# Mutating an antibody against a bacterial WGR domain-containing protein

The target is a WGR domain-containing protein from bacteria, and the sequence shown may be one domain of it. Its binding site combines a helical stretch, strands and neighbouring loops.

Target sequence: MSHRASFGHLALVYVGKYLSLEVMQSAAGHYIGTRDSEGPVSRESNEYFRSAASAQRALERGGWTQLPNP

Starting antibody Fv: VH: EVQLVESGGGLVQPGGSLRLSCAASGFTFSYSNMNWVRQAPGKGLEWVGFIRNKPSGETTEYSTSVKGRFTISRDNSKNTLYLQMNSLRAEDTAVYYCARQRPFFTITFWGQGTLVTVSS VL: DIQMTQSPSSLSASVGDRVTITCRASSSVSYLHWYQQKPGKAPKLLIYDTNMLRSGVPSRFSGSGSGTDYTLTISSLQPEDFATYYCQQYKNNIFTFGQGTKLEIK

Structure prediction before any mutation:
């Protein structure tokens, strides 16, 4: 399995933090975003996913689109 | 550690003005949206307004109860948030909290508050 | 403007009780959060985005809801849970708090 570190664009531009993309959970579903020690920092994906597994596959395979603004 | 310290509260007559300050430390202030929230003695929380971070243009939004009378500003070089209150009324009497906003529009880190009393 | 109405305004309960507090919005909201406030202290965020526990918040706290109707549940009330609880909504650049629910020892 190959793994590439990817970093949150919105986290960097609007929050000034260089943070790895990961699967996050919300009331609307799972999404691709970033977090720090204080909790969530950014939502990066337009999409919400029905499971953590489907979000993880999308993250790994690039099957998601970048939210343009926070 | 995040610290927020409000100052500038006091007694003021109706129709008067007062400027509150909030000194921030322990986080990158210019990248944080900042809020003012107030609480009248013995009453509930009331959102006053917020100012956006530098990347978002430092624009402001206000509750209808204060719009036109209050102005939120920030000085990112001094890590300081301000609340200019004009045309003060008795119903503006409250403890005023400075607070750091976090994602999903949460208000997560609060100062100790400063008391403003509007009375003759 | 979205109005937030909490129910009940106050309640008395005993340690170990299951407690439910509701928050109703006059129209749908984008985000709904829950805060705890003890006398003389600033509020503390408990639950964000309807049902997400903030780090360090005990699992006896839970949240649910959608649209206009939201609940905060404490499954087994502890002595340190006696406080005032607030919901807070966000939509279209406006934050609104509910009027609060005071939880007292019976």
């Amino acid at each position: 399995m190959s793994h590439r570190a990817s970093f949150g664009h919105l986290a960097l531009v609007y929050v000034g933090k260089y943070l790895s993309l990961e699967v996050m959970q919300s009331a609307a579903g799972h999404y691709i975003g970033t977090r720090d020690s204080e909790g969530p920092v950014s939502r990066e994906s337009n999409e919400y996913f029905r499971s953590a597994a489907s979000a993880q596959r999308a993250l790994e395979r690039g099957g998601w689109t970048q939210l343009p603004n926070p | 550690e995040v610290q927020l310290v409000e100052s500038g509260g006091g007694l003021v007559q109706p129709g008067g003005s007062l400027r509150l300050s909030c000194a921030a430390s322990g986080f990158t202030f210019s990248y944080s949206n900042m809020n003012w929230v107030r609480q009248a003695p013995g009453k509930g929380l009331e959102w006053v307004g917020f100012i956006r971070n530098k990347p978002s243009g430092e624009t402001t939004e206000y509750s209808t109860s204060v719009k036109g009378r209050f102005t939120i500003s920030r000085d990112n070089s001094k890590n300081t948030l301000y609340l200019q209150m004009n045309s003060l009324r008795a119903e503006d009497t409250a403890v005023y909290y400075c607070a750091r906003q976090r994602p999903f529009f949460t208000i997560t880190f609060w100062g100790q508050g400063t008391l403003v009393t509007v009375s003759s | 403007d979205i109005q937030m109405t909490q129910s009940p305004s106050s309640l008395s309960a005993s340690v170990g009780d299951r407690v439910t507090i509701t928050c109703r919005a006059s129209s749908s909201v984008s985000y709904l959060h829950w805060y705890q406030q003890k006398p003389g202290k600033a509020p503390k965020l408990l639950i964000y985005d309807t049902n997400m526990l903030r780090s360090g918040v005990p699992s006896r706290f839970s949240g649910s809801g959608s649209g206009t109707d939201y609940t905060l549940t404490i499954s087994s009330l502890q002595p340190e849970d006696f406080a005032t609880y607030y919901c807070q909504q966000y939509k279209n650049n406006i934050f609104t708090f509910g009027q609060g629910t005071k939880l007292e020892i019976k």

Numbering is sequential along each chain. The site takes in target Leu12 to Lys17, Gln25 to Ala27, Tyr31, and most of Asp36 to Arg43. None of these antibodies has been made or tested; all structures and outcomes are computed. Each step mutates the best design so far, the incumbent, and is compared with it.

## Backbone contacts and the CDR-H3 loop

Problem 1: Could heavy-chain p.Asn53Asp with light-chain p.Asp49Tyr boost binding?

Solution: No, predicted binding falls sharply, and the starting design stays. Heavy-chain Asn53 in CDR-H2 hydrogen-bonds to the backbone of target Tyr14, and light-chain Asp49 in CDR-L2 to that of target Ala27. The mutant cannot be placed reliably, so its contacts are unknown. A new charge or a bulky ring could each disrupt one of these bonds.

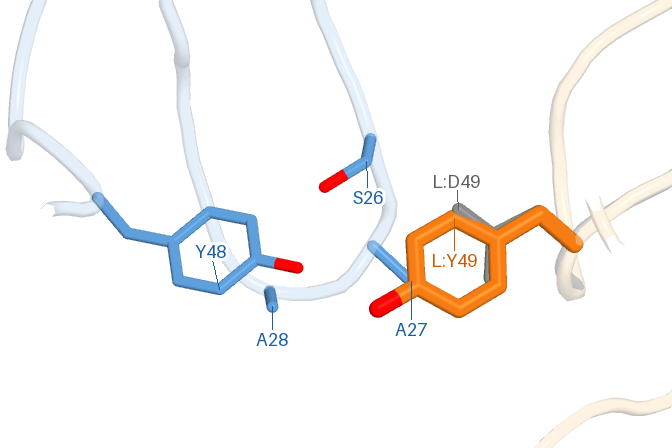
Light-chain p.Asp49Tyr is overlaid on the earlier pose, with the old side chain gray, the new one orange, and target Ser26, Ala27, Ala28 and Tyr48 blue. Throughout, dashed lines are the polar contacts of just the one model drawn; the description keeps to bonds found in a majority of the models.

Problem 2: Good or bad for binding: heavy-chain p.Arg100Ile with heavy-chain p.Phe104Leu?

Solution: Very bad, by prediction, and both are dropped. In the incumbent's CDR-H3, Arg100 forms a salt bridge with target Glu38, while Phe104 rests against target Tyr31 and Pro40. No dependable pose emerges for the mutant. Losing the charge, the ring or both apparently outweighs any relief from repulsion between Arg100 and target Lys17.

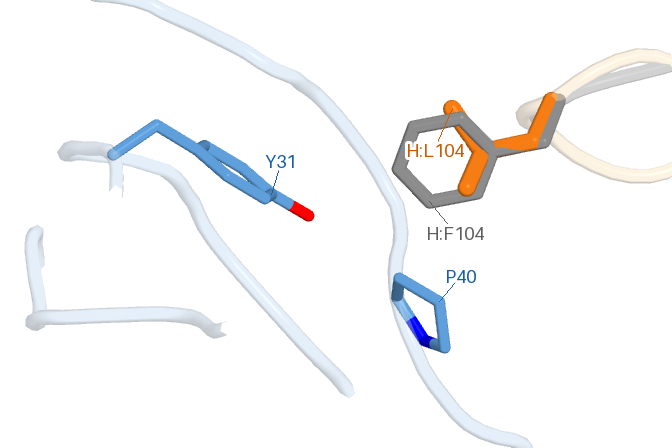
Heavy-chain p.Phe104Leu is laid onto the earlier pose beside target Tyr31 and Pro40.

## CDR-H1 and the light-chain rim

Problem 3: Plainly, does heavy-chain p.Asn33Ser with light-chain p.Met52Gln help or harm binding?

Solution: It helps predicted binding, and this design becomes the incumbent. Heavy-chain position 33 in CDR-H1 makes no lasting target contact before or after. Light-chain Met52 lies against target Gln25, whereas the new glutamine lies against Ser26. An amide may suit this polar patch better, though the two mutations cannot be credited separately.

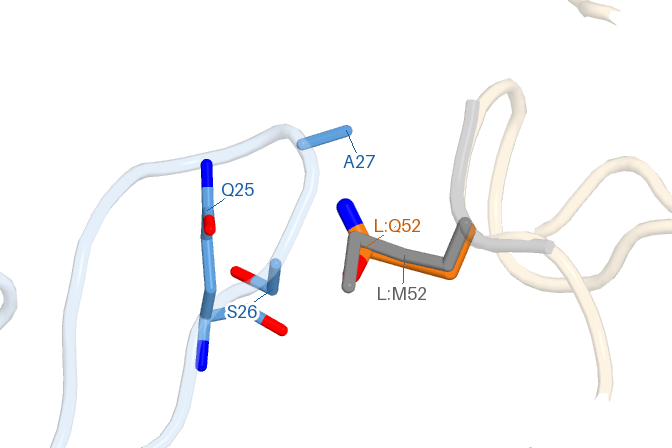
Light-chain p.Met52Gln appears with target Gln25, Ser26 and Ala27.

Problem 4: Would heavy-chain p.Ser32Thr with light-chain p.Arg54Gln compromise the hold on the target?

Solution: Unlikely; the hold is predicted to tighten, and both carry forward. Neither original residue steadily touches the target, and of the replacements only light-chain Gln54 grazes it, at Glu38. Meanwhile heavy-chain Arg102 loses its salt bridge to target Glu38, and light-chain Gln52 its packing against target Ser26. The contacts do not explain the gain.

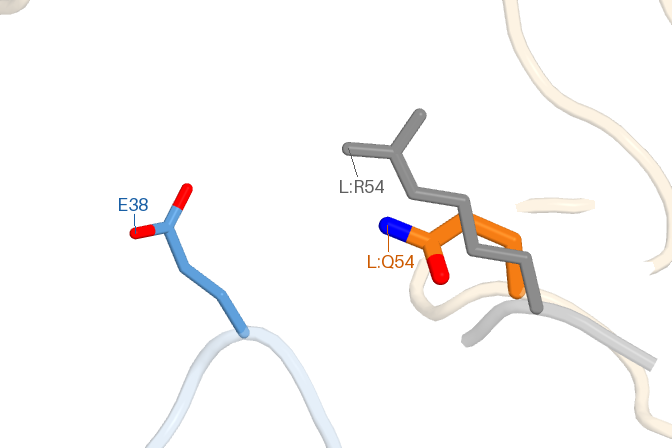
Light-chain p.Arg54Gln appears with target Glu38.

## CDR-H3 and the acidic loop

Problem 5: How would heavy-chain p.Arg102Lys change the interaction?

Solution: It is predicted to weaken it greatly, so arginine stays. Heavy-chain Arg102 forms a salt bridge with target Asp36, lies against Glu38 and hydrogen-bonds to the backbone of Gly39 and Pro40. Lysine keeps the charge but yields no trustworthy pose. The inference is that this loop needs arginine's flat guanidinium group, which donates hydrogen bonds over a wider span.

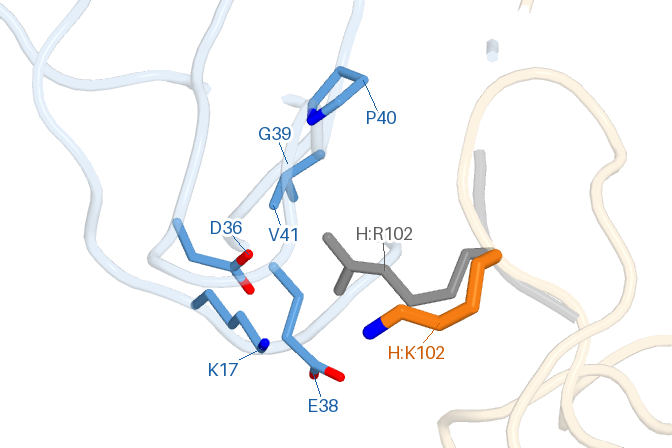
Heavy-chain p.Arg102Lys is overlaid on the earlier pose near target Asp36, Glu38, Gly39 and Pro40.

Problem 6: Verdict on heavy-chain p.Phe104Ile with light-chain p.Ser55Arg?

Solution: Strongly detrimental in the prediction, and neither is kept. Heavy-chain Phe104 covers target Tyr31 and Pro40, while light-chain Ser55 in CDR-L2 only brushes target Ser37. The mutant's placement is uncertain. Branched isoleucine may be a poor substitute for a flat ring, but this step alone cannot assign the loss.

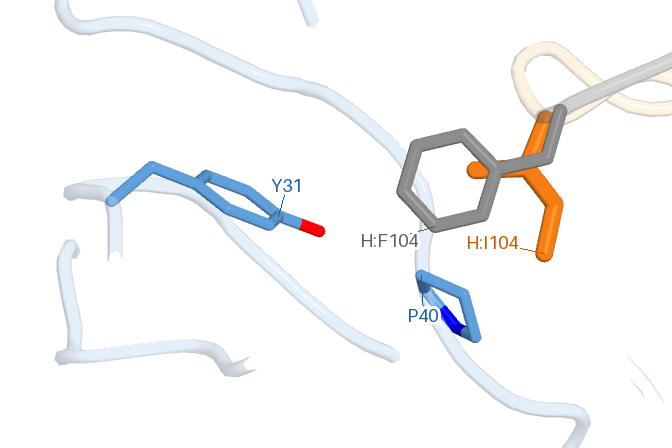
Heavy-chain p.Phe104Ile is laid onto the earlier pose beside target Tyr31 and Pro40.

## The helical patch and the light-chain contacts

Problem 7: Could heavy-chain p.Pro55Met with light-chain p.Ser55Leu boost binding?

Solution: No, binding is expected to fall, and the incumbent stands. Heavy-chain Pro55 in CDR-H2 rests on target Tyr14, and methionine reaches Val13 as well. Light-chain Leu55 skims target Ser37 just as serine does. The wider contact does not account for the loss; giving up proline's rigidity might.

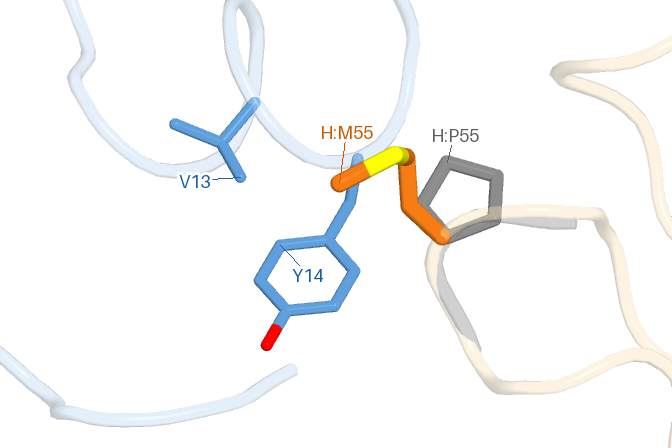
Heavy-chain p.Pro55Met appears with target Val13 and Tyr14.

Problem 8: Good or bad for binding: heavy-chain p.Tyr31Lys?

Solution: Bad, with a large predicted loss, so tyrosine stays. Heavy-chain Tyr31 in CDR-H1 spreads across target Tyr14, Val15 and Gly16. With lysine, no clear binding mode emerges. This largely nonpolar patch probably prefers a broad ring to a flexible, charged chain.

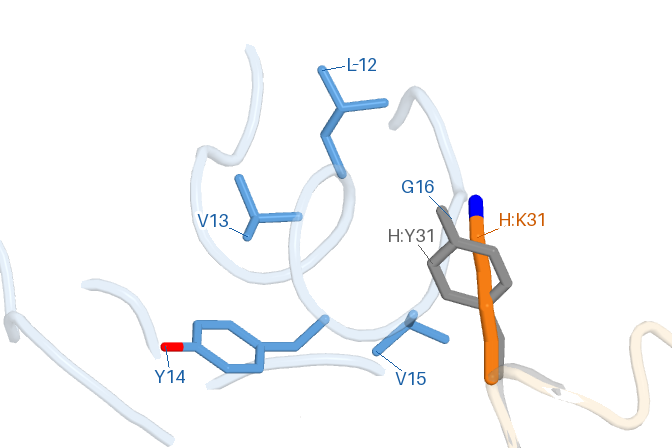
Heavy-chain p.Tyr31Lys is overlaid on the earlier pose along target Leu12 to Gly16.

Problem 9: Put plainly, does light-chain p.Ser55Thr help or harm binding?

Solution: Neither, really; predicted binding is about level, and serine stays. Serine grazes target Ser37, and threonine grazes both Ser37 and Glu38. The extra methyl group seems too peripheral to matter.

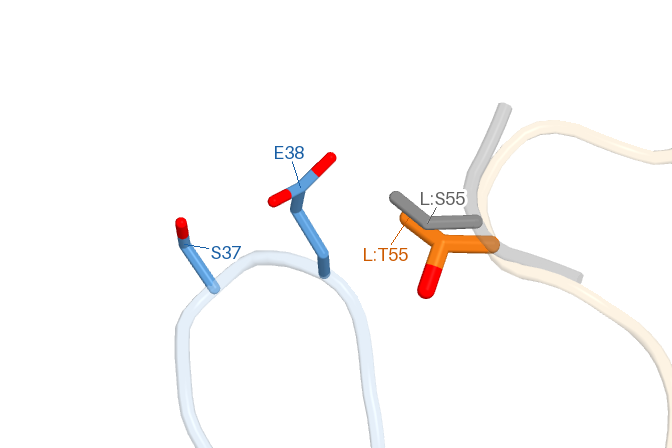
Light-chain p.Ser55Thr appears with target Ser37 and Glu38.

Problem 10: Would heavy-chain p.Tyr31Arg with light-chain p.Tyr48Lys compromise the hold?

Solution: Yes, severely, according to the prediction, and both are discarded. Heavy-chain Tyr31 covers target Tyr14 to Gly16, and light-chain Tyr48, a framework residue, presses against target Pro40. The mutant has no reliable pose. Both mutations trade a ring for a positive charge, which probably suits neither surface, although their effects are not separated.

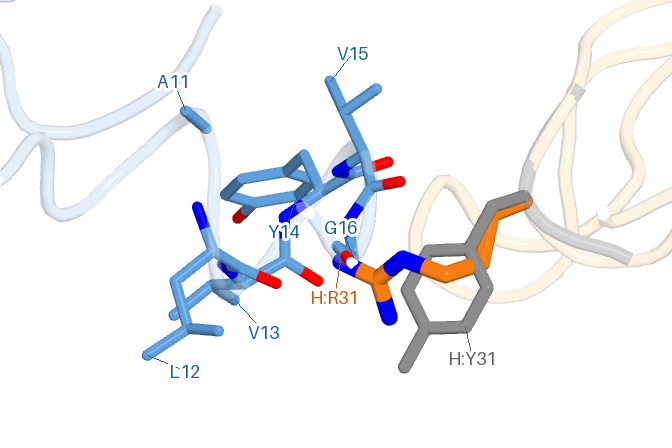
Heavy-chain p.Tyr31Arg is laid onto the earlier pose along target Ala11 to Gly16.

Problem 11: How would heavy-chain p.Asn53Met with light-chain p.Gln52Thr change the interaction?

Solution: The modelled interaction weakens greatly, and the incumbent remains. Heavy-chain Asn53 bonds to the backbone of target Tyr14, while light-chain Gln52 only skims target Gln25. The new contacts cannot be established. Methionine, like aspartate in step 1, lacks asparagine's side-chain hydrogen-bond donor, a plausible shared cause, though each comes with a second mutation.

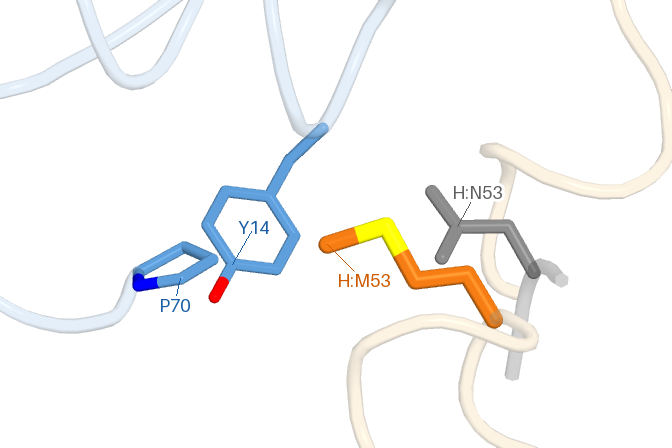
Heavy-chain p.Asn53Met appears with target Tyr14 and Pro70.

Problem 12: Verdict on heavy-chain p.Pro55Val with light-chain p.Gln54Asn?

Solution: Detrimental to predicted binding, so neither carries forward. Heavy-chain Val55 still rests on target Tyr14, and light-chain Asn54 still brushes target Glu38. These unchanged contacts offer no explanation. As in step 7, proline may matter for the shape of CDR-H2.

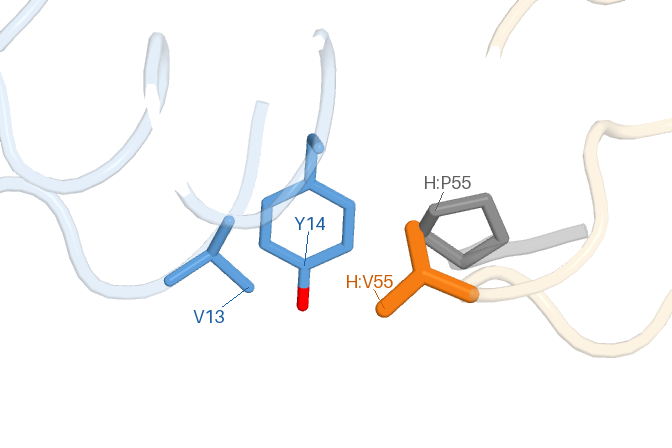
Heavy-chain p.Pro55Val appears with target Val13 and Tyr14.

Problem 13: Could light-chain p.Ser55Arg alone boost binding?

Solution: No, binding is expected to stay about level, and serine is retained. Arginine keeps the faint contact with target Ser37 and adds one with Glu38, without forming a salt bridge. Its tolerance here points to heavy-chain p.Phe104Ile as the likely cause of the loss in step 6.

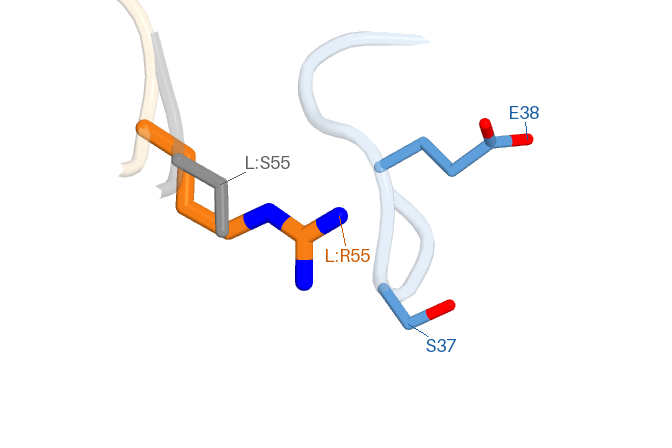
Light-chain p.Ser55Arg appears with target Ser37 and Glu38.

## The surface around target Pro40 and its flanks

Problem 14: Good or bad for binding: heavy-chain p.Phe104Gln?

Solution: Bad for predicted binding, and phenylalanine stays. Glutamine preserves the packing against target Pro40 but loses that against target Tyr31. Together with the leucine and isoleucine steps, this suggests that the position needs an aromatic ring spanning both residues, and that hydrophobicity alone is insufficient.

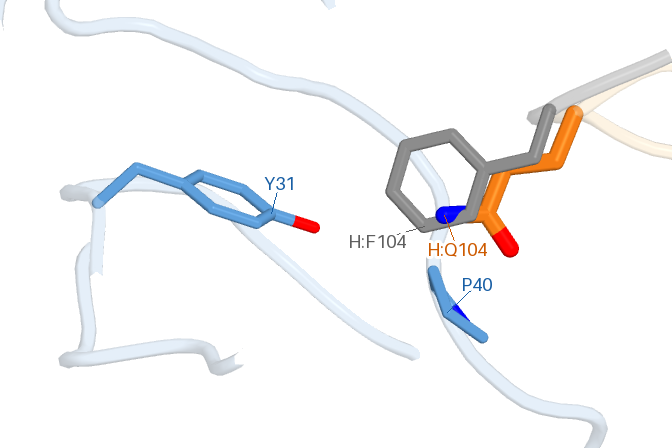
Heavy-chain p.Phe104Gln appears with target Tyr31 and Pro40.

Problem 15: In plain terms, does heavy-chain p.Ser56Tyr with light-chain p.Gln52Glu help or harm binding?

Solution: It harms predicted binding greatly, and both are dropped. Heavy-chain Ser56 in CDR-H2 only grazes target Tyr14, as light-chain Gln52 does target Gln25. The mutant cannot be positioned with confidence, and such faint starting contacts explain little. Crowding by the ring or an unwelcome negative charge is possible.

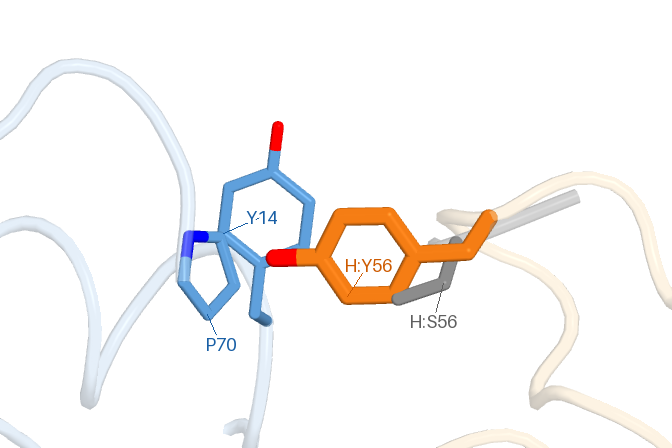
Heavy-chain p.Ser56Tyr is overlaid on the earlier pose near target Tyr14 and Pro70.

Problem 16: Would heavy-chain p.Pro103Phe compromise the hold?

Solution: Unlikely; the predicted hold tightens greatly, making this the incumbent. Pro103 in CDR-H3 contacts target Pro40 and Val41, and phenylalanine extends that packing to Ser42 and Arg43. Heavy-chain Arg102 also regains its salt bridge with target Glu38, heavy-chain Phe104 reaches target Ser26, and light-chain Gln52 hydrogen-bonds to the backbone of target Gln25. The larger ring seems to cover unused strand surface and seat the neighbouring residues better.

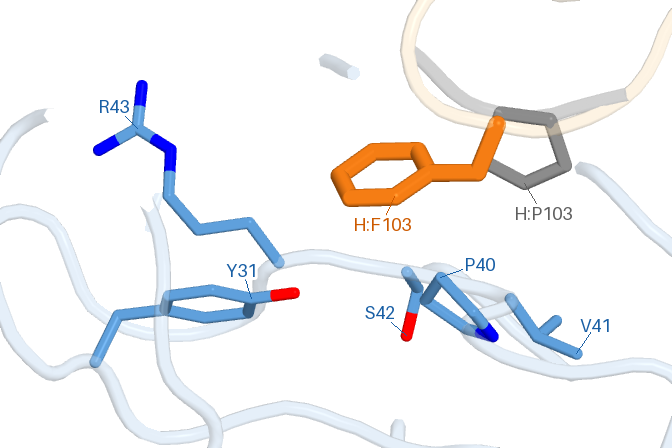
Heavy-chain p.Pro103Phe appears with target Tyr31 and Pro40 to Arg43.

Problem 17: How would heavy-chain p.Pro55Trp with light-chain p.Asp49Pro change the interaction?

Solution: The computed interaction weakens sharply, and neither is kept. The antibody shifts on the target. Heavy-chain position 55 leaves target Tyr14 and merely brushes Gln25. Light-chain position 49 gives up target Ser26 and the backbone bond to Ala27, landing on Tyr14, Val15 and Pro70. Heavy-chain Phe104 gains target Val41 and Ser42, but heavy-chain Tyr31 loses target Tyr14 to Gly16. Tryptophan's bulk or the lost hydrogen bond may drive the shift.

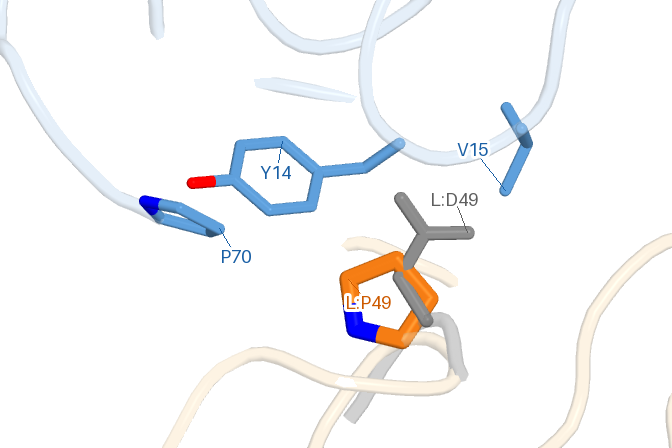
Light-chain p.Asp49Pro appears near target Tyr14, Val15 and Pro70, with the old binder laid onto the new pose.

Problem 18: Verdict on heavy-chain p.Ser56Ala with light-chain p.Tyr48Phe?

Solution: About neutral for predicted binding, so the incumbent stands. Heavy-chain Ala56 still skims target Tyr14, and light-chain Phe48 still presses against target Pro40. Each mutation removes a hydroxyl group, and both groups appear dispensable.

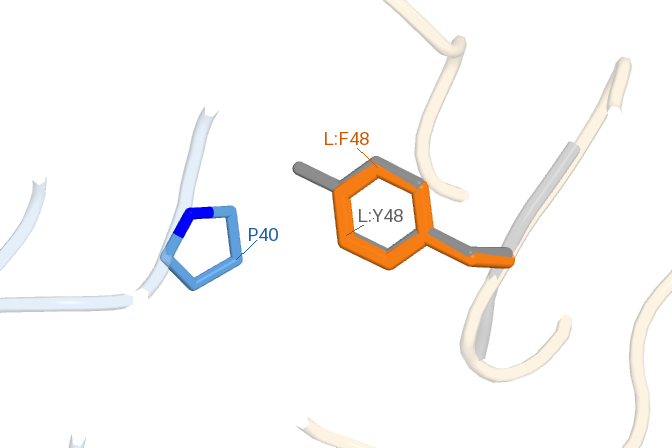
Light-chain p.Tyr48Phe appears with target Pro40.

## The whole interface

The best design comes from step 16 and is predicted to bind far better than the start, with a confidently modelled interface. It carries heavy-chain p.Ser32Thr, p.Asn33Ser and p.Pro103Phe, and light-chain p.Met52Gln and p.Arg54Gln.

Final design: VH: EVQLVESGGGLVQPGGSLRLSCAASGFTFSYTSMNWVRQAPGKGLEWVGFIRNKPSGETTEYSTSVKGRFTISRDNSKNTLYLQMNSLRAEDTAVYYCARQRFFFTITFWGQGTLVTVSS VL: DIQMTQSPSSLSASVGDRVTITCRASSSVSYLHWYQQKPGKAPKLLIYDTNQLQSGVPSRFSGSGSGTDYTLTISSLQPEDFATYYCQQYKNNIFTFGQGTKLEIK

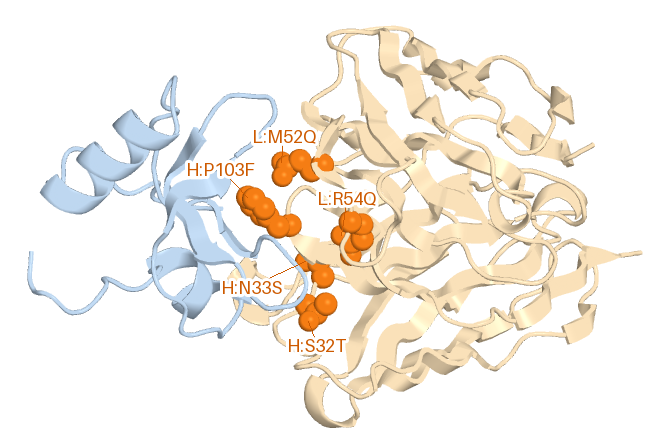
The final complex shows the target in pale blue and the binder in pale orange, with side chains that differ from the start as orange spheres.

The predictions favor aromatic rings around target Pro40: heavy-chain Phe103 reaching along the strand to Arg43, heavy-chain Phe104 against target Tyr31, and tyrosine or phenylalanine at light-chain position 48. For the acidic loop, they favor arginine specifically at heavy-chain position 102. Heavy-chain Arg100 adds a salt bridge to target Glu38, though its value is not isolated.

At the helical patch, they favor the ring of heavy-chain Tyr31. Paired mutations also suggest keeping heavy-chain Pro55 and the short side chains that bond to the target backbone, heavy-chain Asn53 and light-chain Asp49. Light-chain Gln52 and Gln54 are favored together with heavy-chain Ser33 and Thr32, while light-chain position 55 accepts serine, threonine or arginine about equally.

The predictions argue against replacing the packing rings with charged, polar or branched side chains, treating lysine as equivalent to arginine, or giving up the hydrogen bonds to the target's backbone.